# Nanobody swaps against a Piscirickettsia salmonis virulence protein

Target, a virulence protein from Piscirickettsia salmonis (possibly one domain of it): MDIKRIDHIVLTVKDIDVTLDFYTGVLGMEAATITRKNSVRDMQVLKFGNQRMNLHEYGNERQPNAAQALPGSQDLCFVVDVSIDNVIARLEKLNIKIEFGPVIIPGAVGQMESVFIRDPRCEPWSAKHGVSRPR

Starting nanobody, numbered sequentially along the chain: DVQLVESGGGVVQPGGSLRLSCVASGYIFGIAVMGWYRQAPGKEREKVAHITSDGSTLYADSAKGRFTISRDESKNTVYLQMNSLRPEDTAAYYCRAVDFNLRKKYWGQGTLVTVSS

Structure prediction before any mutation:
Amino acid sequence: MDIKRIDHIVLTVKDIDVTLDFYTGVLGMEAATITRKNSVRDMQVLKFGNQRMNLHEYGNERQPNAAQALPGSQDLCFVVDVSIDNVIARLEKLNIKIEFGPVIIPGAVGQMESVFIRDPRCEPWSAKHGVSRPR
Amino acid sequence: DVQLVESGGGVVQPGGSLRLSCVASGYIFGIAVMGWYRQAPGKEREKVAHITSDGSTLYADSAKGRFTISRDESKNTVYLQMNSLRPEDTAAYYCRAVDFNLRKKYWGQGTLVTVSS
Repeated sequence: MDIKRIDHIVLTVKDIDVTLDFYTGVLGMEAATITRKNSVRDMQVLKFGNQRMNLHEYGNERQPNAAQALPGSQDLCFVVDVSIDNVIARLEKLNIKIEFGPVIIPGAVGQMESVFIRDPRCEPWSAKHGVSRPR
Repeated sequence: DVQLVESGGGVVQPGGSLRLSCVASGYIFGIAVMGWYRQAPGKEREKVAHITSDGSTLYADSAKGRFTISRDESKNTVYLQMNSLRPEDTAAYYCRAVDFNLRKKYWGQGTLVTVSS
């Protein structure tokens, strides 16, 4: 048995529309919907490369249920094909705060130059990572 | 606080064109994304297009090739030029703005577009 890749992950978010705006507008991902069998509503997804993030809306009921992830429990590293300086310049134009970096960290394939930002998945903000490609 | 005011809706024949405008006022300095959504009767609200503060644009499949989003920074106004309109484009169109640092989203009151003969 040979696992090839992660096909998709699930993010639980408080506000799907704001999350879509963030990942499409700031990180350039493609939004799409997937019709689910026997479901009254379609699933919202974010596509990039040959991978996908599926969005689940955190409960809409009066009492919130942290069924899976609490704030900051998902920490993702995205690989990009532009310099970290270009990433920083874009984040600044979009008024996105850089929480930490640039720094060099070990990635799965080699060392990477990285910056760290938060996304709007829940309150308080969840940590998320932006990464430049290694040299 | 941010206020969004849409205008430019109306009744138009199939194949016609309309230009929607959304004027933003108030504390607009942190707005990172502005866009257009629409809601037809009995349907869920859906994104049509957005434009980022650095000028990047994104379009829904239903809008590609027919609609153009643009902005005039001097007037704090975002436009949606809608060409080759079809009856299925009939909806209330809403302007939306997002400030990620303040974790705020804002909606306009909507402007109605009706495409019929």

All structures and binding changes here come from computational prediction, not measurement.

## Leu58→Val + Arg96→Phe + Phe100→Ile

The Leu58→Val + Arg96→Phe + Phe100→Ile change seems to hurt predicted binding badly. In the starting design, CDR3's Phe100 nestles among target Val18, Asp21, Phe22, Val26, Ile96 and Pro120, a mostly hydrophobic patch. Binder Arg96 forms salt bridges with target Asp17 and Asp21, and CDR2's Leu58 rests against target Thr24. The variant cannot be placed reliably, plausibly because it gives up both a ring and a complementary charge. The starting design remains the parent sequence, the best so far and the base for the next trial.

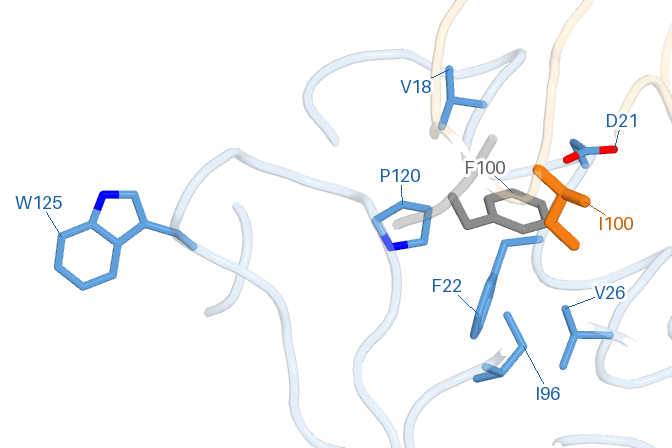
Phe100→Ile near target Val18, Phe22, Val26 and Pro120, with the old side chain gray, the new one orange and target residues blue. Each close-up shows one of several predicted models, with close polar atoms joined by dashes; some don't hold up in repeat predictions, and the text doesn't count them.

## Phe29→Leu + Phe100→Leu

Phe29→Leu + Phe100→Leu is expected to weaken binding, and the swaps are dropped. CDR1's Phe29 only grazes target Asn95, so the well-surrounded Phe100 is the likelier source of the loss. Leucine is hydrophobic but lacks the ring's broad, flat face. No dependable binding position emerges.

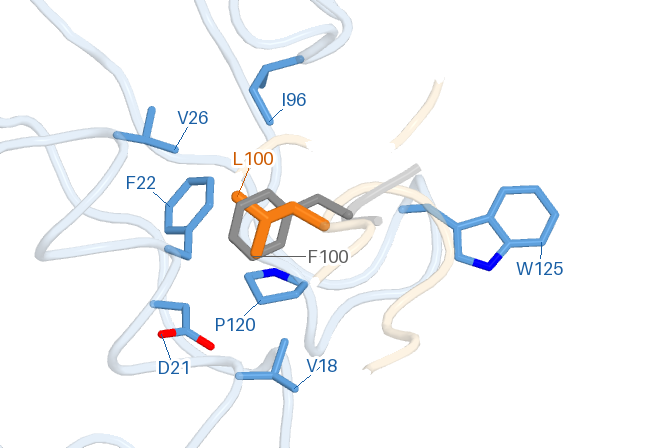
Phe100→Leu beside target Val18, Phe22, Val26 and Ile96.

## Ser53→Thr

Flagging Ser53→Thr: probably tighter than the parent sequence in the prediction. Both side chains at this CDR2 position hydrogen-bond to the backbone of target Lys93, so the contacts do not explain the gain. Thr53 joins the parent sequence.

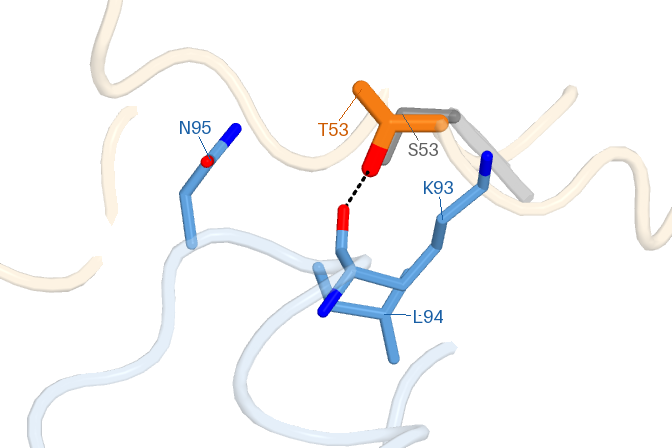
Ser53→Thr beside target Lys93, Leu94 and Asn95.

## Thr52→Trp + Ser56→Arg + Arg103→Ser

The Thr52→Trp + Ser56→Arg + Arg103→Ser change seems to help predicted binding greatly, and all three swaps are kept. In CDR2, Trp52 retains threonine's contacts with target Gly25 and Leu94 and extends to Asp21. Binder Ser56 only brushed target Arg90, whereas Arg56 hydrogen-bonds to the target's Gly25 backbone, though it brings a like charge near Arg90.

In CDR3, Arg103 sat close to the equally positive target Arg118. Ser103 instead touches target Pro120 and hydrogen-bonds to the Arg121 backbone. Binder Asn101 gains contact with target Lys97, while binder Leu58 leaves target Thr24. Broader packing and relief of repulsion may both contribute, but this trial cannot separate them.

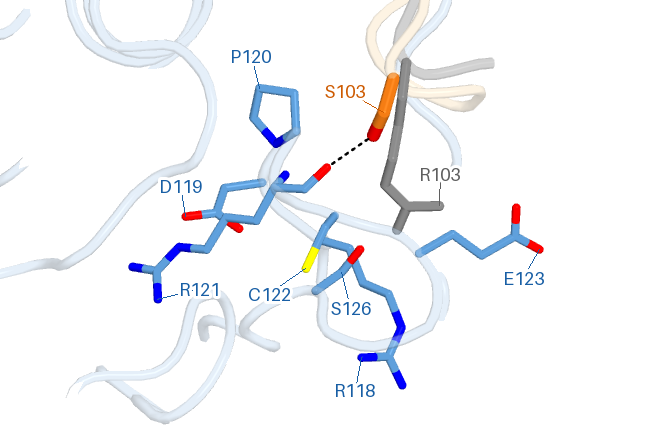
Arg103→Ser near target Arg118, Pro120 and Arg121.

## Ala32→Ser + Trp52→Thr

Ala32→Ser + Trp52→Thr is expected to weaken binding, so the parent sequence stands. CDR1's Ser32 hydrogen-bonds to the backbone of target Leu94, which alanine scarcely reached, but the smaller Thr52 loses target Asp21. Binder Leu58 regains target Thr24, while binder Tyr37 and Arg96 lose their bonds to target Asp17, and Arg56 its bond to Gly25. The tryptophan may help hold these other contacts in place.

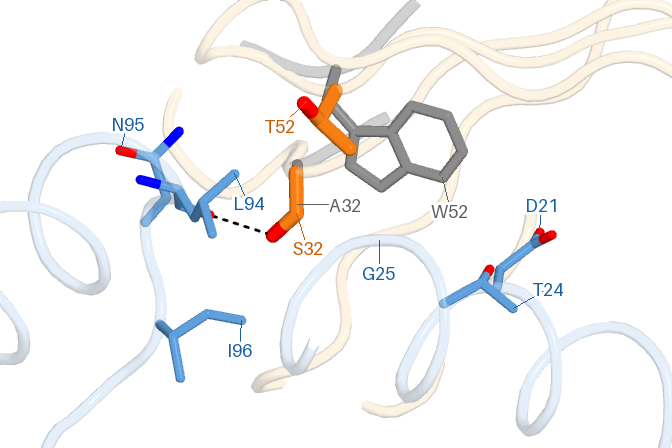
Trp52→Thr and Ala32→Ser near target Asp21, Gly25 and Leu94.

## Gly30→Asp + Phe100→Asn

Flagging Gly30→Asp + Phe100→Asn: predicted to be far looser than the parent sequence, and not kept. CDR1's Gly30 had only a glancing contact with target Asn95, and the variant has no reliable placement. A small polar amide is probably a poor substitute for Phe100 in the hydrophobic patch, though losing glycine's flexibility could also matter.

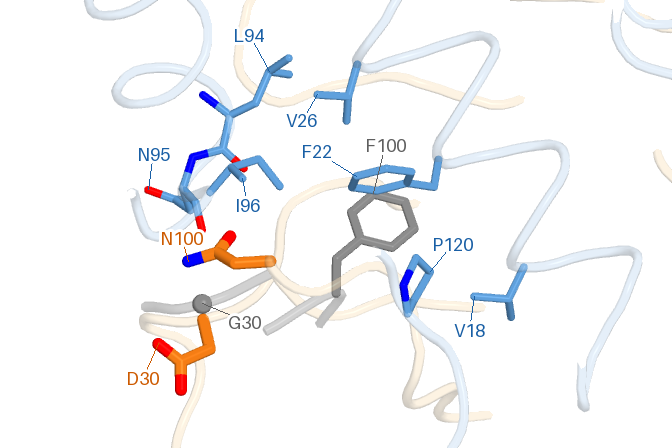
Phe100→Asn and Gly30→Asp, laid onto the parent's pose, near target Phe22, Val26, Asn95 and Ile96.

## Phe29→Ser + Leu102→Arg

The Phe29→Ser + Leu102→Arg change seems to help predicted binding, and both swaps enter the parent sequence. Where Phe29 skimmed target Asn95, Ser29 hydrogen-bonds to it through its own backbone. CDR3 position 102 has no lasting target contact with either side chain. Binder Asn101 gains contact with target Ile96, and binder Tyr37 loses its bond to target Asp17. The loops may settle better, but neither swap can be credited alone.

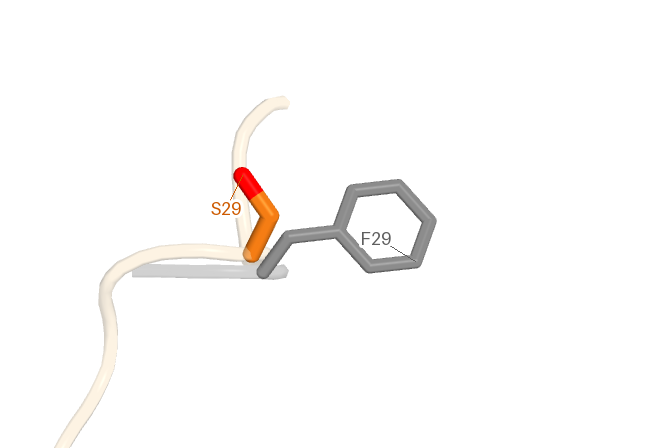
Phe29→Ser, with no target residue close enough to be drawn.

## Ile31→Asn + Asp54→Phe + Phe100→Arg

Ile31→Asn + Asp54→Phe + Phe100→Arg is expected to weaken binding sharply and is discarded. In the parent sequence, the backbone of CDR1's Ile31 hydrogen-bonds to target Asn95, and CDR2's Asp54 lies against target Lys93 and Leu94. The variant's position is uncertain. Putting a charge into Phe100's hydrophobic site is a likely cost, as is removing an acid from beside the target's lysine.

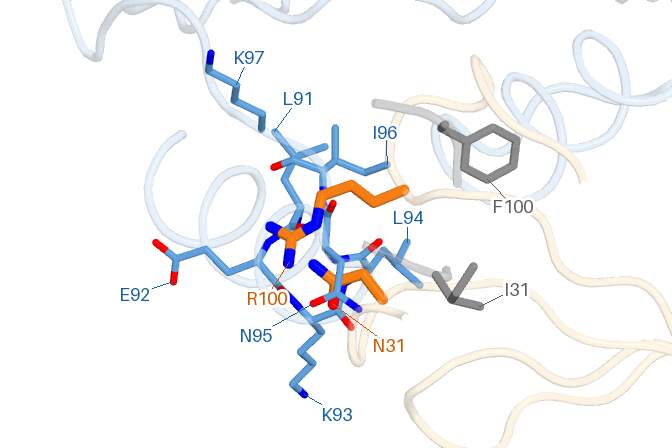
Phe100→Arg and Ile31→Asn, laid onto the parent's pose, with target Leu94, Asn95, Ile96 and Lys97.

## Ser29→Phe + Thr53→Val + Ser103→Gly

Flagging Ser29→Phe + Thr53→Val + Ser103→Gly: probably indistinguishable from the parent sequence in predicted binding, and not adopted. Phe29 keeps the backbone bond to target Asn95, so that bond does not require serine. Val53 has no hydroxyl for the target's Lys93 backbone and leans on Leu94 instead, while Gly103 only just reaches target Pro120. Binder Trp52 loses target Leu94, and binder Tyr37 regains target Asp17. These shifts may cancel.

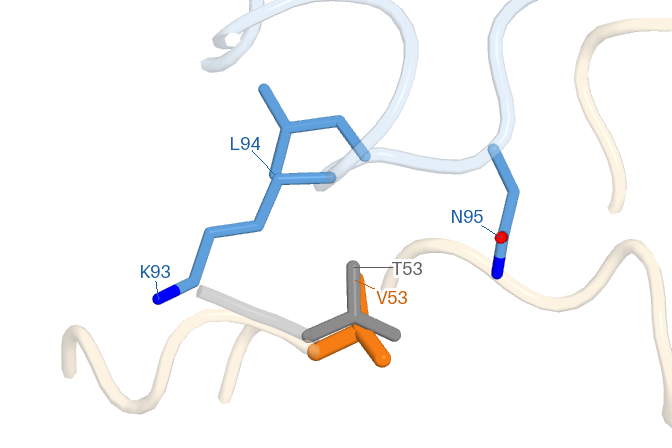
Thr53→Val beside target Lys93, Leu94 and Asn95.

## Ala32→Ser + Thr53→Ala + Arg56→Ser

The Ala32→Ser + Thr53→Ala + Arg56→Ser change seems to do nothing to predicted binding, so the parent sequence stays. Ser32 again bonds to the target's Leu94 backbone, and Ala53 trades the Lys93 hydrogen bond for contact with Leu94. Ser56 gives up both the bond to target Gly25 and the like charge near Arg90, possibly an even exchange. Binder Trp52 gains target Val26, while binder Ser103 loses target Pro120.

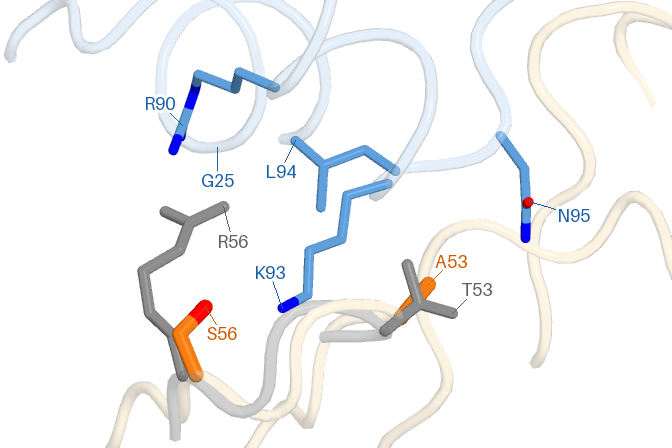
Thr53→Ala and Arg56→Ser near target Gly25, Arg90, Lys93 and Leu94.

## Thr53→Ala + Arg56→Ser

Thr53→Ala + Arg56→Ser is expected to leave binding about as is, and is not carried forward. Ala53 again meets target Leu94, and Ser56 makes no stable contact. Only Ala32→Ser separates this from the previous trial, so that swap appears neutral here despite its hydrogen bond. This points to the loss of Trp52 as the likelier cost in Ala32→Ser + Trp52→Thr.

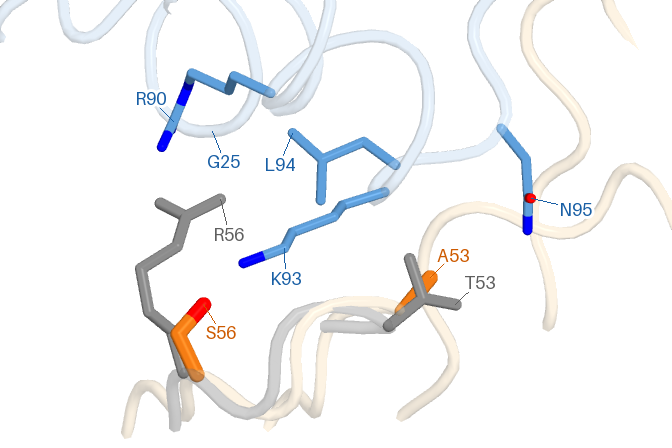
Thr53→Ala and Arg56→Ser with target Gly25, Arg90, Lys93 and Leu94.

## Arg56→Ser + Phe100→Gln + Asn101→Leu

Flagging Arg56→Ser + Phe100→Gln + Asn101→Leu: predicted to be much looser than the parent sequence, which is retained. The variant cannot be positioned with confidence. Ser56 was tolerated alongside Ala53, so suspicion falls on CDR3. Gln100 offers a polar group to the hydrophobic patch. Binder Asn101 hydrogen-bonded to the backbone of target Asn95 and Lys97 and lay against Ile96 and Lys97; a leucine side chain cannot form such hydrogen bonds.

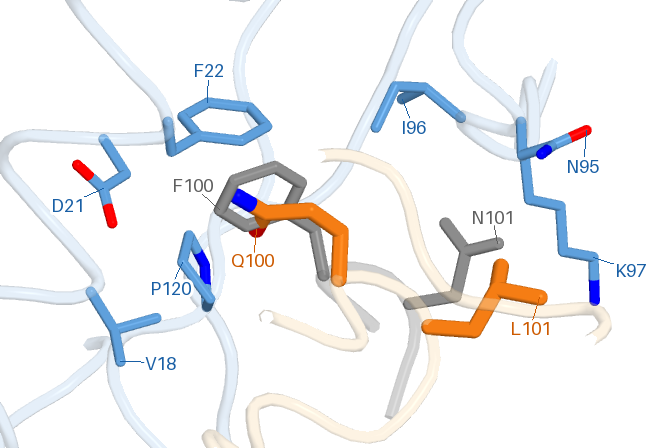
Phe100→Gln and Asn101→Leu near target Phe22, Asn95, Ile96 and Lys97.

## Thr53→Arg

The Thr53→Arg change seems to hurt predicted binding and is dropped. Arg53 lies along target Leu94 and Asn95 instead of bonding to the Lys93 backbone. Binder Ile31 loses its backbone bond to target Asn95, although binder Tyr37 regains target Asp17. Valine and alanine also lacked the Lys93 bond in variants that held level, so arginine's bulk or charge is the more plausible problem.

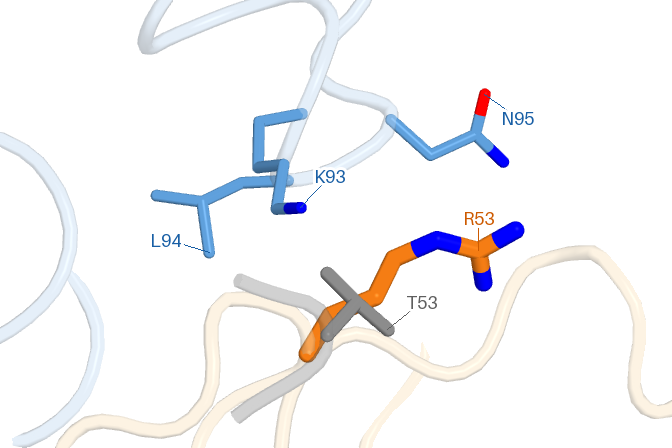
Thr53→Arg beside target Lys93, Leu94 and Asn95.

## Gly30→Leu + Asp54→Glu

Gly30→Leu + Asp54→Glu is expected to weaken binding, leaving the parent sequence in place. Leu30 makes no more of target Asn95 than glycine did. Glu54 keeps the charge and the contact with target Lys93 but loses Leu94, and binder Asn101 loses target Ile96. The longer acid may fit less well, or CDR1 may need its flexible glycine.

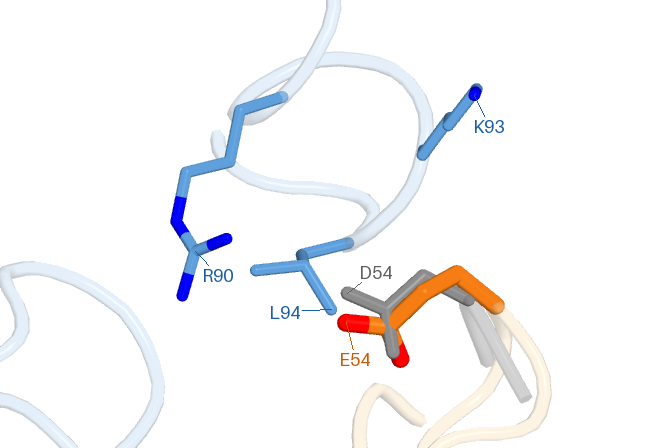
Asp54→Glu near target Arg90, Lys93 and Leu94.

## Ile31→Gly + Arg96→Phe + Ser103→Ala

Flagging Ile31→Gly + Arg96→Phe + Ser103→Ala: predicted to be far looser than the parent sequence, and set aside. Gly31 loses the backbone bond to target Asn95, perhaps because the loop becomes more mobile. Binder Phe96 only grazes target Asp21, forfeiting arginine's salt bridges to Asp17 and Asp21. Ala103 keeps target Pro120 and adds Arg121, but binder Asn101 no longer lies against target Ile96 and Lys97. The lost charge pairing is a likely contributor.

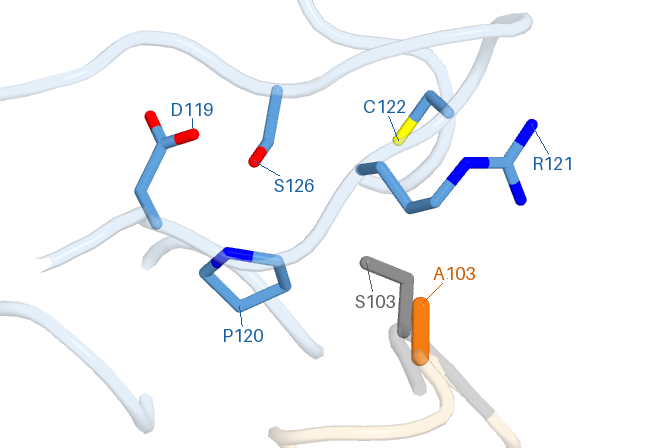
Ser103→Ala near target Asp119, Pro120 and Arg121.

## Ile31→Gln + Thr53→Ala + Asp54→Asn

The Ile31→Gln + Thr53→Ala + Asp54→Asn change seems to hurt predicted binding severely and is not kept. Gln31 retains only a faint contact with target Asn95. Ala53 meets target Leu94, as it did when tolerated earlier. Asn54 still touches target Lys93 and Leu94 but has no negative charge. Framework Tyr37 and Lys47 gain bonds to target Asp17, while binder Arg56 loses target Gly25 and binder Lys105 loses target Val18. The swaps at 31 and 54 are the likelier causes.

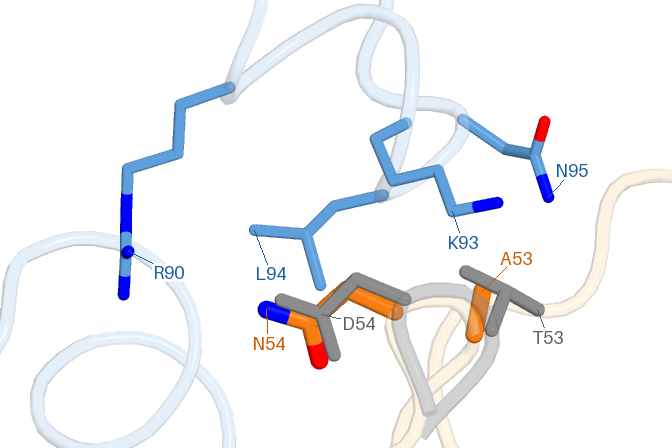
Asp54→Asn and Thr53→Ala near target Arg90, Lys93 and Leu94.

## Trp52→Lys + Phe100→Tyr

Trp52→Lys + Phe100→Tyr is expected to weaken binding greatly and is dropped. No trustworthy placement is found. Lys52 replaces the broad ring that covered target Asp21, Gly25 and Leu94 with a flexible, charged chain. Tyr100 stays aromatic but brings a hydroxyl to the hydrophobic patch. Either could be responsible.

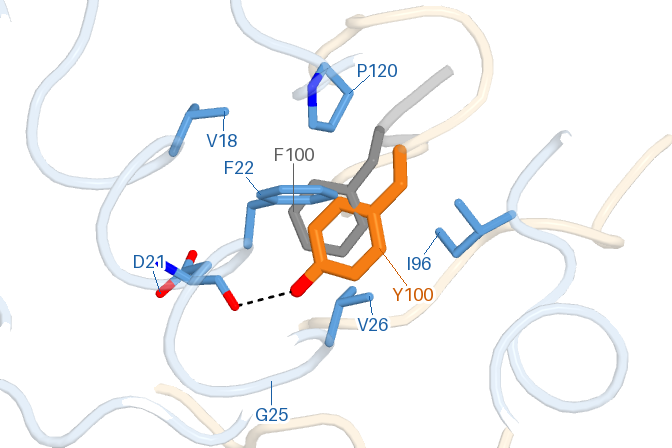
Phe100→Tyr near target Val18, Phe22, Val26 and Pro120.

## Final design and target preferences

The best design carries Phe29→Ser + Thr52→Trp + Ser53→Thr + Ser56→Arg + Leu102→Arg + Arg103→Ser. Its interface is modelled with confidence, and it is predicted to bind far better than the starting nanobody.

Final sequence: DVQLVESGGGVVQPGGSLRLSCVASGYISGIAVMGWYRQAPGKEREKVAHIWTDGRTLYADSAKGRFTISRDESKNTVYLQMNSLRPEDTAAYYCRAVDFNRSKKYWGQGTLVTVSS

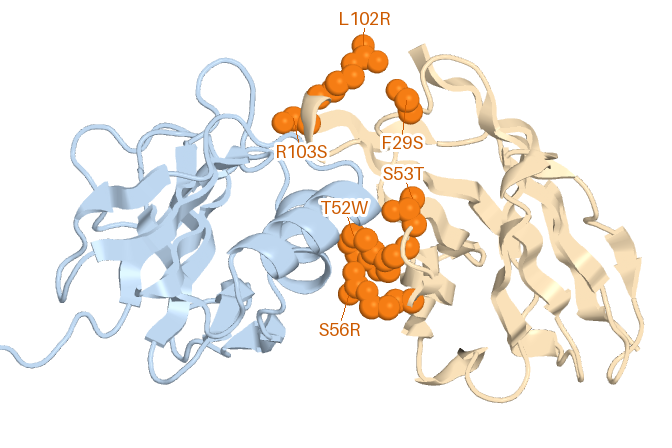
The final complex, with the target pale blue, the binder pale orange and side chains that differ from the start as orange spheres.

The predictions favor phenylalanine at binder position 100, against target Val18, Phe22, Val26, Ile96 and Pro120, and tryptophan at 52, across target Asp21, Gly25 and Leu94. Every variant replacing Phe100 fares worse, though each also carries other swaps. The target's acidic Asp15, Asp17 and Asp21 suit positive partners, supplied by binder Lys47, Arg96 and Lys105. Along target Lys93 to Lys97, the favored designs keep binder Ile31 and Asn101 for hydrogen bonds involving the backbone, a short acid at 54 and a compact residue such as threonine at 53.

Binder positions 29, 32 and 56 appear more forgiving. The predictions argue against a bulky positive residue at 53 and, less directly, against replacing Gly30 or removing the charge at 96. At 103, they favor a small, neutral side chain over a positive one facing target Arg118.